Substitutions in a minibinder against an Achromobacter GrlR family protein

The target was a GrlR family regulatory protein from Achromobacter.

Target sequence: MLNGLWHLVFQVPGDHGGGAVVIDGGKALGGDAACTYIGKITEQDGEVSGELAIRYVNRAFPPLIPQLPNYTVVVIGRLDGKSLKLVGTLPGVPGAPEISITGTKHTDL

Starting binder sequence: MIEKYVYAFETLEDAEYFLSIVQKNVEVVEWSMETLPGVDEDGDPAYFVRVTVYINPDRRKKQ

Predicted starting complex, target first:
Amino acid sequence: MLNGLWHLVFQVPGDHGGGAVVIDGGKALGGDAACTYIGKITEQDGEVSGELAIRYVNRAFPPLIPQLPNYTVVVIGRLDGKSLKLVGTLPGVPGAPEISITGTKHTDL
Amino acid sequence: MIEKYVYAFETLEDAEYFLSIVQKNVEVVEWSMETLPGVDEDGDPAYFVRVTVYINPDRRKKQ
Repeated sequence: MLNGLWHLVFQVPGDHGGGAVVIDGGKALGGDAACTYIGKITEQDGEVSGELAIRYVNRAFPPLIPQLPNYTVVVIGRLDGKSLKLVGTLPGVPGAPEISITGTKHTDL
Repeated sequence: MIEKYVYAFETLEDAEYFLSIVQKNVEVVEWSMETLPGVDEDGDPAYFVRVTVYINPDRRKKQ
């Protein structure tokens, strides 16, 4: 079940970060120490798709992608039990890396 | 063991909603919220809300 509180790990070439997100009824709200995550994530038959707006708000921490504090990531992937495995892409950002996203559910809602 | 997590939000409303979900679903030992200077979407000065939570990793809550 996609609804829940998820711990996320984001990986790009040479770096990684982590945060959490609440997914409830297709809406996603979360963040990490530096950025907020707001968007839509839905699931059908184990296939997950959506988008998250990533907003850099806390300058005490560096952004995951240097020189790109604010962006939208489009995600697709799979839900398997309490695990998410997603790939994120950044439309309209030339040369942007794919972001590998893995998630572990803390609990169901 | 108690785990510490820190999350940033643009508004108190979002921070309170997020915290309410966390508190219903995991054992939160202690939490705090602070409004701090940060930046907006354009990079101009703005405030954000920092939520700090300390969590007991017992995941058997039923709410």

All structures and binding outcomes here are computed predictions, not measurements.

The first candidate was Y7V, in the binder's first strand, where the tyrosine lay against target A20. It ranked far better than the start and became the current lead. V7 settled onto target G30 and G31, while binder Y5 picked up target H7, A20 and H106. Glycines leave backbone exposed, and a compact side chain probably let the strand sit closer to that flat surface.

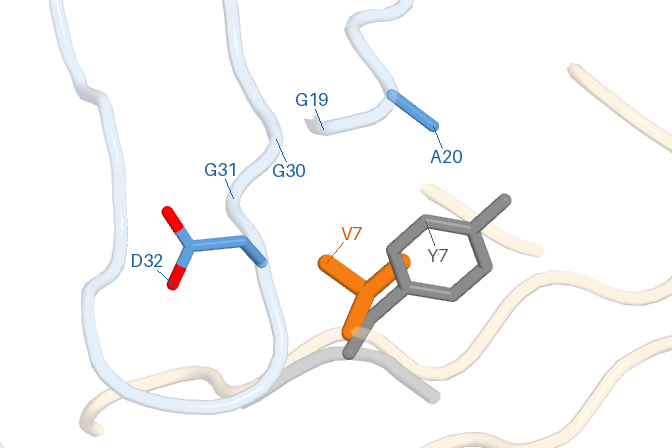
Y7V near target A20, G30 and G31, with the old side chain gray, the new one orange and target residues blue. Each close-up shows one of several predicted models, with close polar atoms joined by dashes; some don't hold up in repeat predictions, and the text doesn't count them.

V26T changed a loop valine that touched target L5, H106 and T107. The substitution was predicted to be tolerated, and the lead stayed. Threonine kept only T107, so the other contacts seemed dispensable.

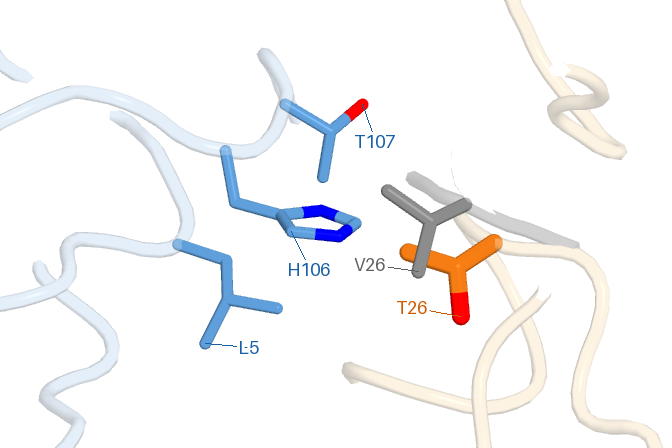
V26T with target L5, H106 and T107.

In the binder's helix, I21Y replaced an isoleucine resting on target V22 and D24. It ranked about level with the lead and was not kept. Tyrosine retained both partners and hydrogen-bonded to the backbone of target G4, suggesting room for a ring but little reward.

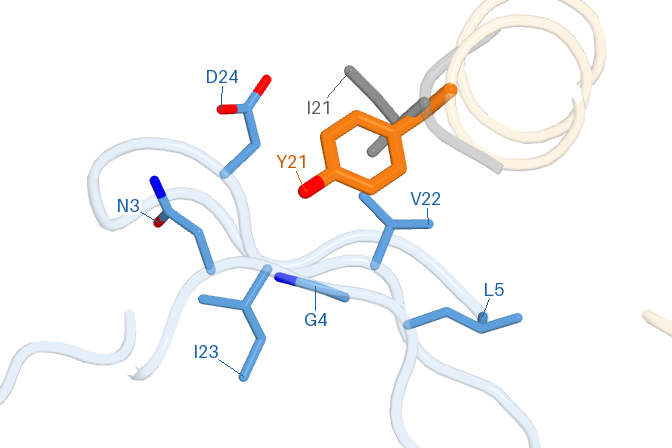
I21Y with target G4, V22 and D24.

Further along the helix, N25W removed an asparagine that touched target L109 and made a backbone hydrogen bond to T107. This was also predicted to be tolerated, without displacing the lead. Tryptophan lay against target N3 and G4 instead, apparently an even trade.

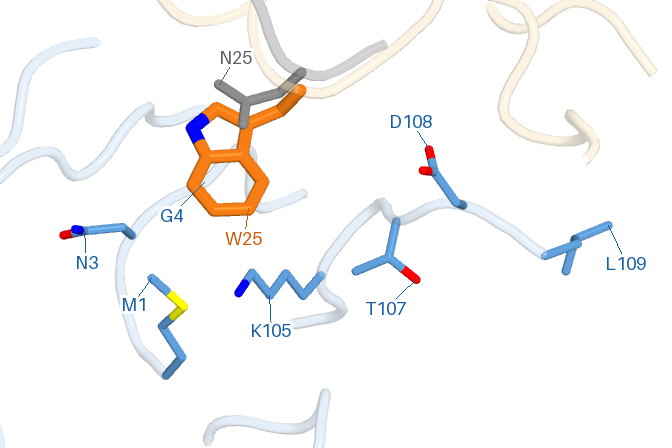
N25W with target N3, G4, T107 and L109.

Next came A8L/F9Q/E41D/I55A. Binder A8 had backbone hydrogen bonds to target D32 and T36, F9 covered L29 and G30, E41 had a salt bridge to R55 and a backbone bond to N70, and I55 touched H106. The candidate ranked far worse. L8 reached target A33, A34 and V57 but lost the T36 bond, Q9 bonded to the G30 backbone, D41 kept the salt bridge but lost N70, and A55 left H106. Crowding at 8 or polarity at 9 could have hurt, though neither was isolated.

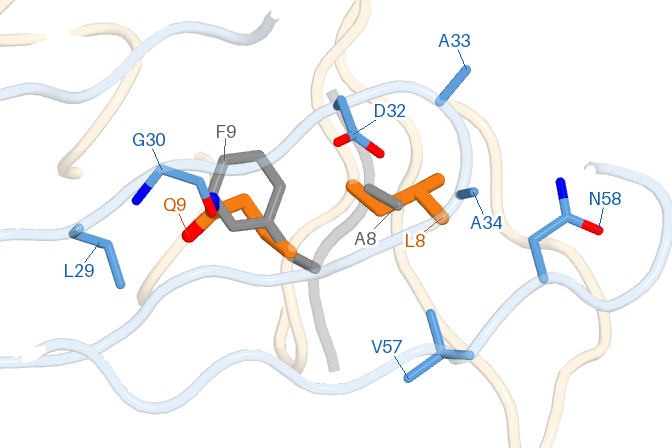
A8L and F9Q with target L29, G30, D32, A33, A34 and V57.

In E10D/G38S/V39A/I55L, the original E10 touched target T36, G38 grazed V57, and I55 met H106. Binder V39 lay across target Y56, V57 and R59, pairing its backbone with V57. The set was predicted to be damaging. A39 kept the backbone bond but lost R59, D10 made only glancing contacts, S38 added little, and L55 still met H106. The shorter side chains at 10 and 39 may have thinned the interface.

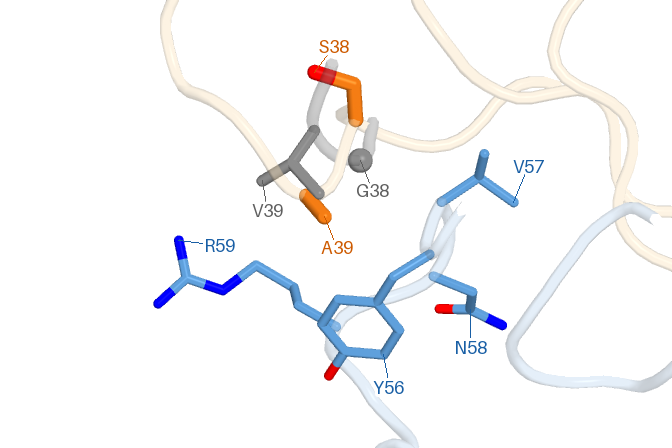
V39A and G38S with target Y56, V57, N58 and R59.

F9L/E10W/D40F/F48Y altered the binder residues touching target L29 and G30 (F9), T36 (E10), and V57 and N58 (F48), plus D40, which only brushed Y56. It ranked worse than the lead. L9 kept its partners and W10 spread over target T36, R55 and V57, but Y48 lost N58 and F40 found no stable partner. Binder A8 and E41 also lost backbone hydrogen bonds, so the added bulk may have shifted the fit.

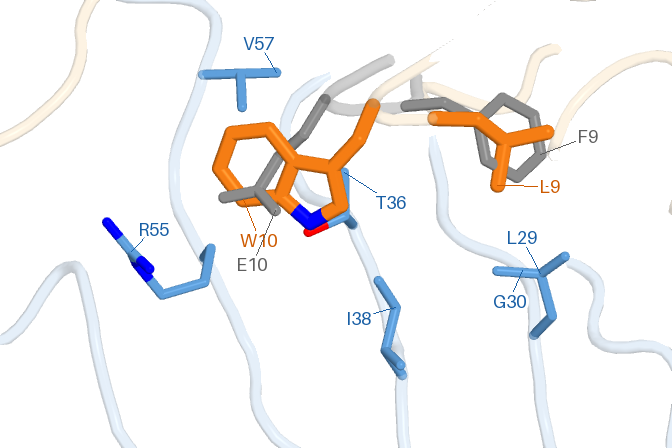
E10W and F9L with target L29, G30, T36, R55 and V57.

A8H changed only the strand alanine whose backbone bonded to target D32 and T36. It was predicted to be severely damaging. Histidine touched target A33, but both hydrogen bonds disappeared. A bulky side chain here probably held the strand too far out for backbone pairing.

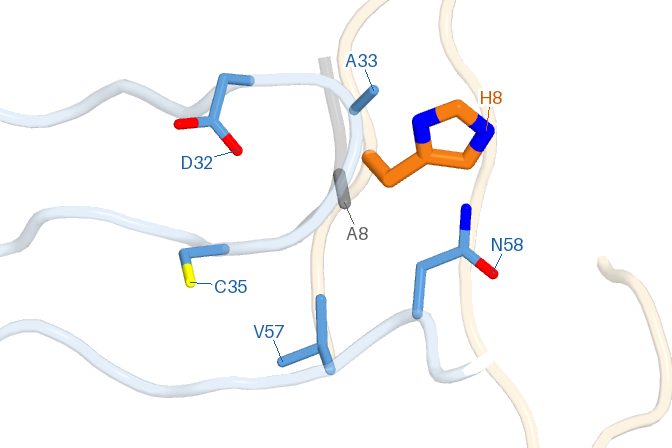
A8H with target D32, A33 and V57.

Another candidate combined V7L/F9Y/F18Y/V26N. Binder V7 sat on target G30 and G31, F9 on L29 and G30, and V26 on L5, H106 and T107, while helix residue F18 spanned L5, A20 to V22, L29 and G30. This ranked far worse. The binder could not be placed reliably, so its new contacts were unknown. A larger residue at 7 and hydroxyls on a largely nonpolar patch were plausible causes, but could not be separated.

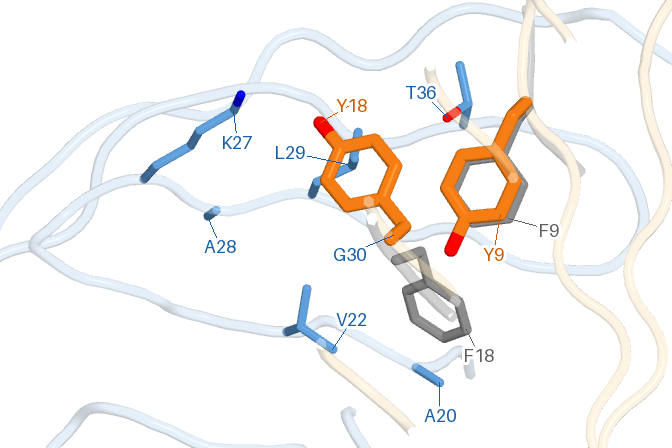
F18Y and F9Y overlaid on the earlier design's pose, with target A20, V22, L29 and G30.

G38I put a branched side chain on a loop glycine that only grazed target V57. The candidate ranked worse. Isoleucine made no firmer contact, and neighboring binder V39 lost target Y56. The loop may have needed glycine's flexibility.

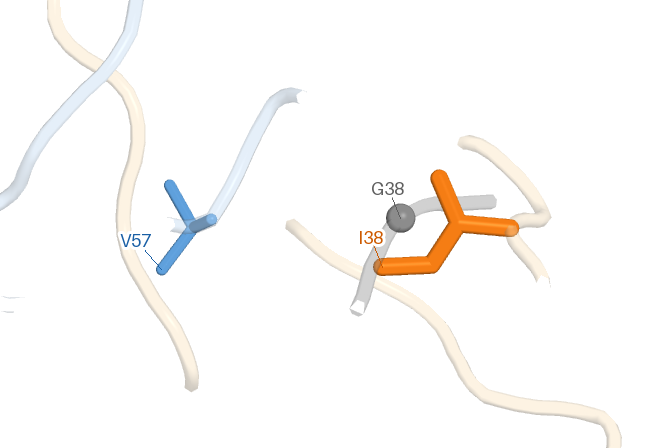
G38I beside target V57.

With F9M, the ring covering target L29 and G30 gave way to a flexible chain. The swap was predicted to be tolerated, leaving the lead unchanged. Methionine reached both residues, so aromaticity did not appear essential.

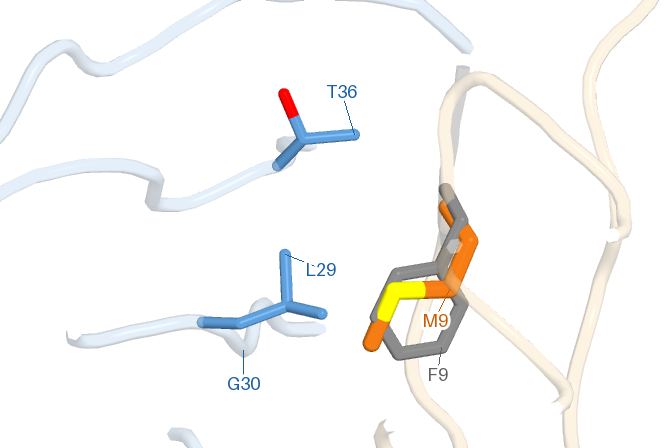
F9M with target L29, G30 and T36.

P57A replaced a proline in the binder's third strand that had only slight contact with target H106. Its rank was essentially unchanged, and it was not adopted. Alanine was just as marginal, consistent with a position at the rim.

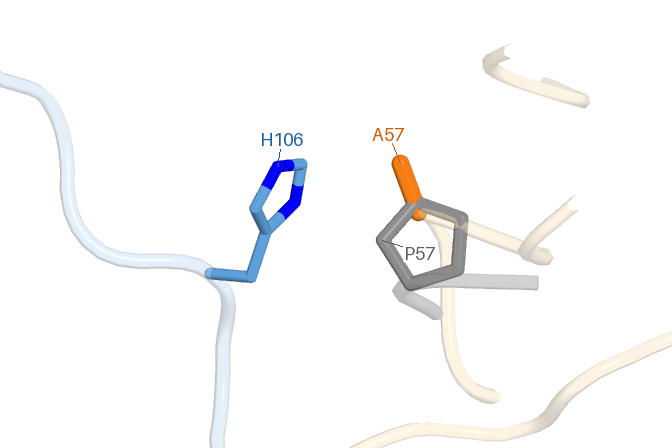
P57A beside target H106.

Back in the first strand, Y5E replaced a tyrosine that touched target H7, A20 and H106 and hydrogen-bonded to H106. It was predicted to be advantageous and became the current lead. Glutamate kept all those partners and added a hydrogen bond to H7, while binder E3 gained H106. A flexible carboxylate can accept hydrogen bonds from both histidines, which likely explained the gain.

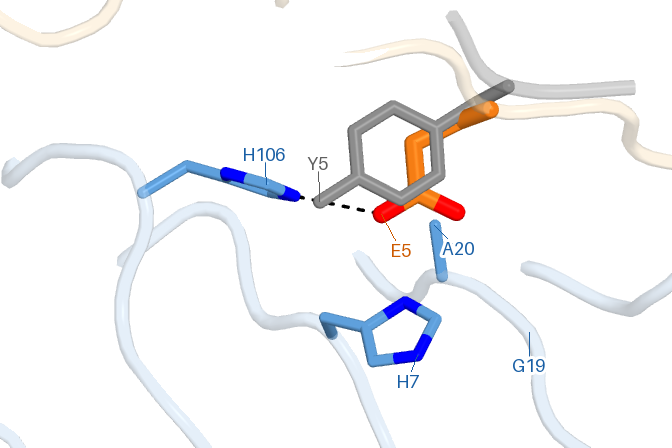
Y5E with target H7, A20 and H106.

F9I again changed the phenylalanine over target L29 and G30. This one ranked worse. Isoleucine lost L29 and only skimmed G30 and T36, and binder V6 lost its backbone bond to target A33. Since methionine had been tolerated, the trouble was probably isoleucine's shorter reach and branching next to the backbone.

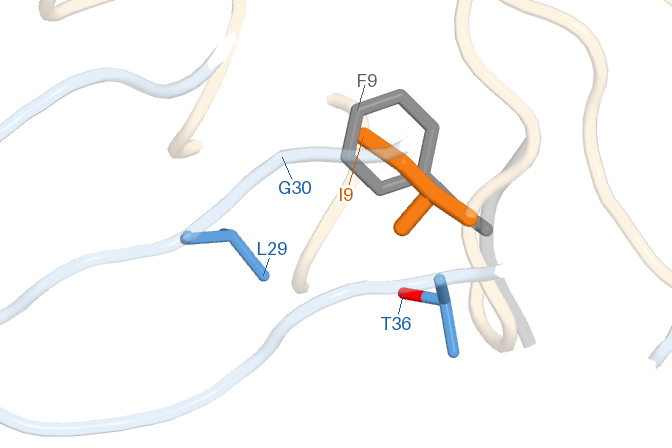
F9I with target L29, G30 and T36.

N25A/P37E/V53F/P57I followed. Binder N25 had its backbone bond to target T107 and contact with L109, P57 by now touched H106, and P37 and V53 had no consistent target partners. The combination ranked better and was carried forward as the current lead. A25 kept L109 without the T107 bond, I57 kept H106, F53 brushed L5, and E37 stayed clear. Binder F18 also regained target V21 and L29. Alanine suits helices and isoleucine suits strands better than proline does, so a better-supported fold was possible, but no single substitution could be credited.

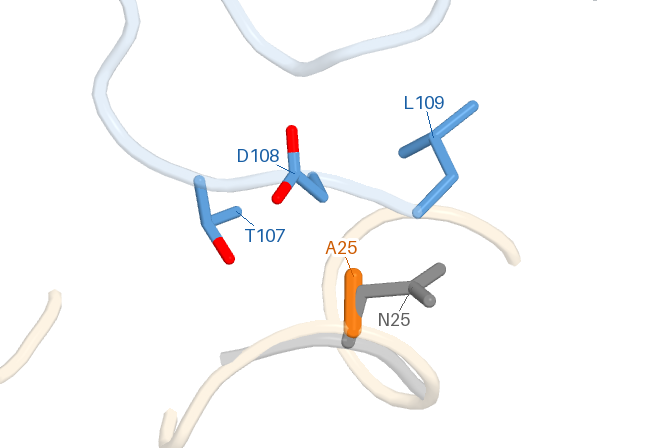
N25A with target T107, D108 and L109.

E5F/V7L/D40L/I57N changed the glutamate bonded to target H7 and H106, the valine on G30 and G31, an aspartate grazing R55, and the isoleucine on H106. It was predicted to be highly damaging. F5 touched target H7 and A20 without either hydrogen bond, and L7 left G30 for A20, G31 and D32. L40 had no lasting contact, while N57 bonded to H106. Undoing the earlier gains at 5 and 7 was the likeliest cause.

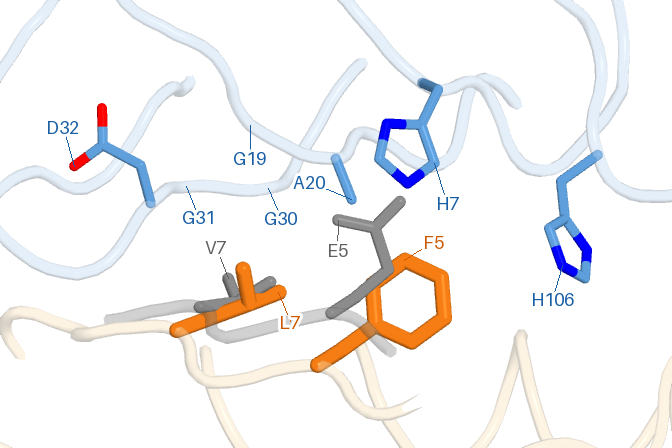
E5F and V7L with target H7, A20, G30, G31, D32 and H106.

E3Y replaced a first-strand glutamate lying against target H106. It ranked on a par with the lead, which was retained. Tyrosine made the same contact, so charge seemed unimportant here.

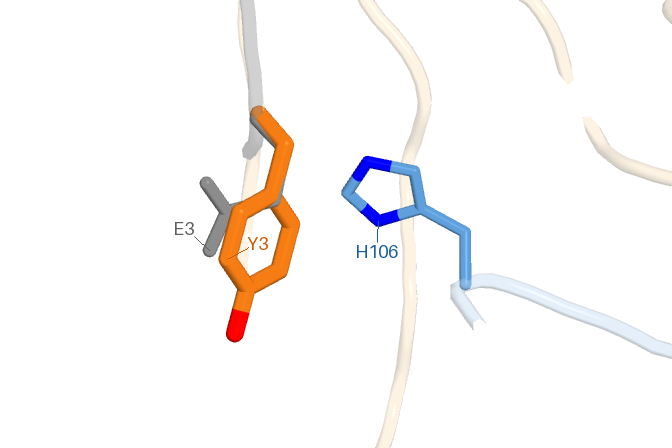
E3Y beside target H106.

V22M lengthened the binder helix residue that rested on target L5. The candidate ranked far worse. Methionine still touched L5, but binder E5 lost its contact and hydrogen bond with target H7, and binder E3 lost H106. The longer chain may have acted as a wedge, displacing the nearby strand.

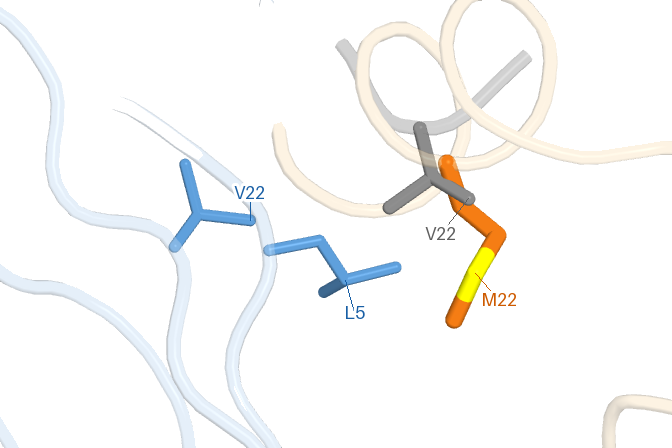
Binder V22M with target L5 and V22.

E5Y restored the original tyrosine in place of the glutamate bonded to target H7 and H106. The reversal was predicted to be strongly damaging. Tyrosine kept A20 and the H106 bond but lost H7, and backbone bonds regained by binder V6 and A8 did not compensate. This supported the idea that engaging both histidines mattered.

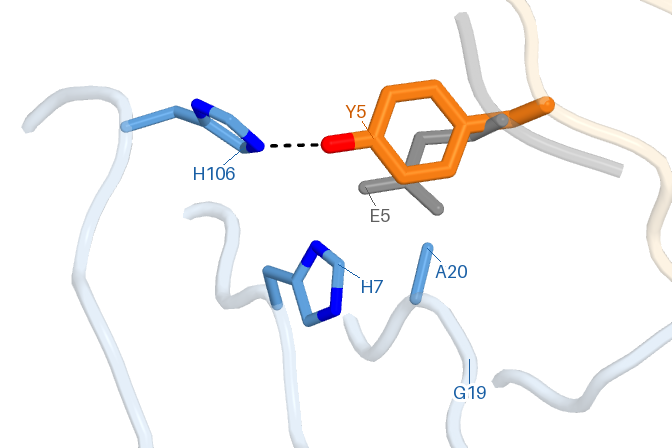
E5Y with target H7, A20 and H106.

The best design overall carried Y5E/Y7V/N25A/P37E/V53F/P57I. It ranked far better than the start, and its interface was predicted with confidence.

Final binder sequence: MIEKEVVAFETLEDAEYFLSIVQKAVEVVEWSMETLEGVDEDGDPAYFVRVTFYINIDRRKKQ

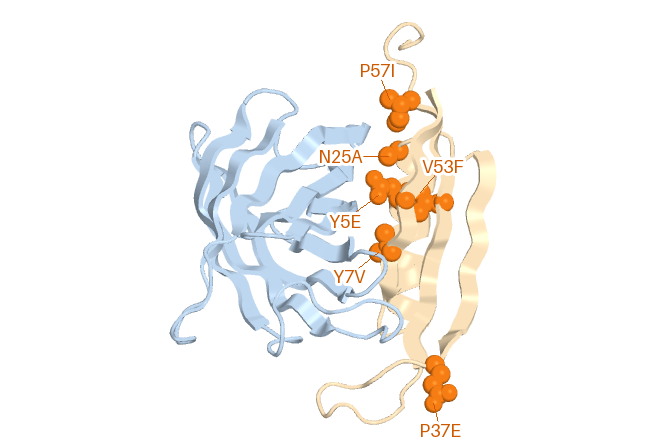
The final complex, with the target pale blue, the binder pale orange and side chains that differ from the start as orange spheres.

For this target, the predictions favored a close-fitting first strand in the binder. That meant glutamate at 5 to bond with target H7 and H106, compact valine at 7 over G30 and G31, and small alanine at 8 for backbone pairing with D32. Position 9 needed a hydrophobe long enough to reach target L29, such as phenylalanine or methionine.

The favored helix kept F18 on the target's nonpolar patch around V22 and L29, with a short valine at 22 against target L5. The favored loops kept glycine at 38, V39 paired with target V57, and E10 and E41 near target R55, although 10, 18, 39 and 41 were only changed in combinations. Binder positions 3, 21, 25, 26 and 57 were more forgiving. The predictions argued against aromatics at 5, tyrosine at 7, bulk at 8, isoleucine at 9 or 38, and methionine at 22.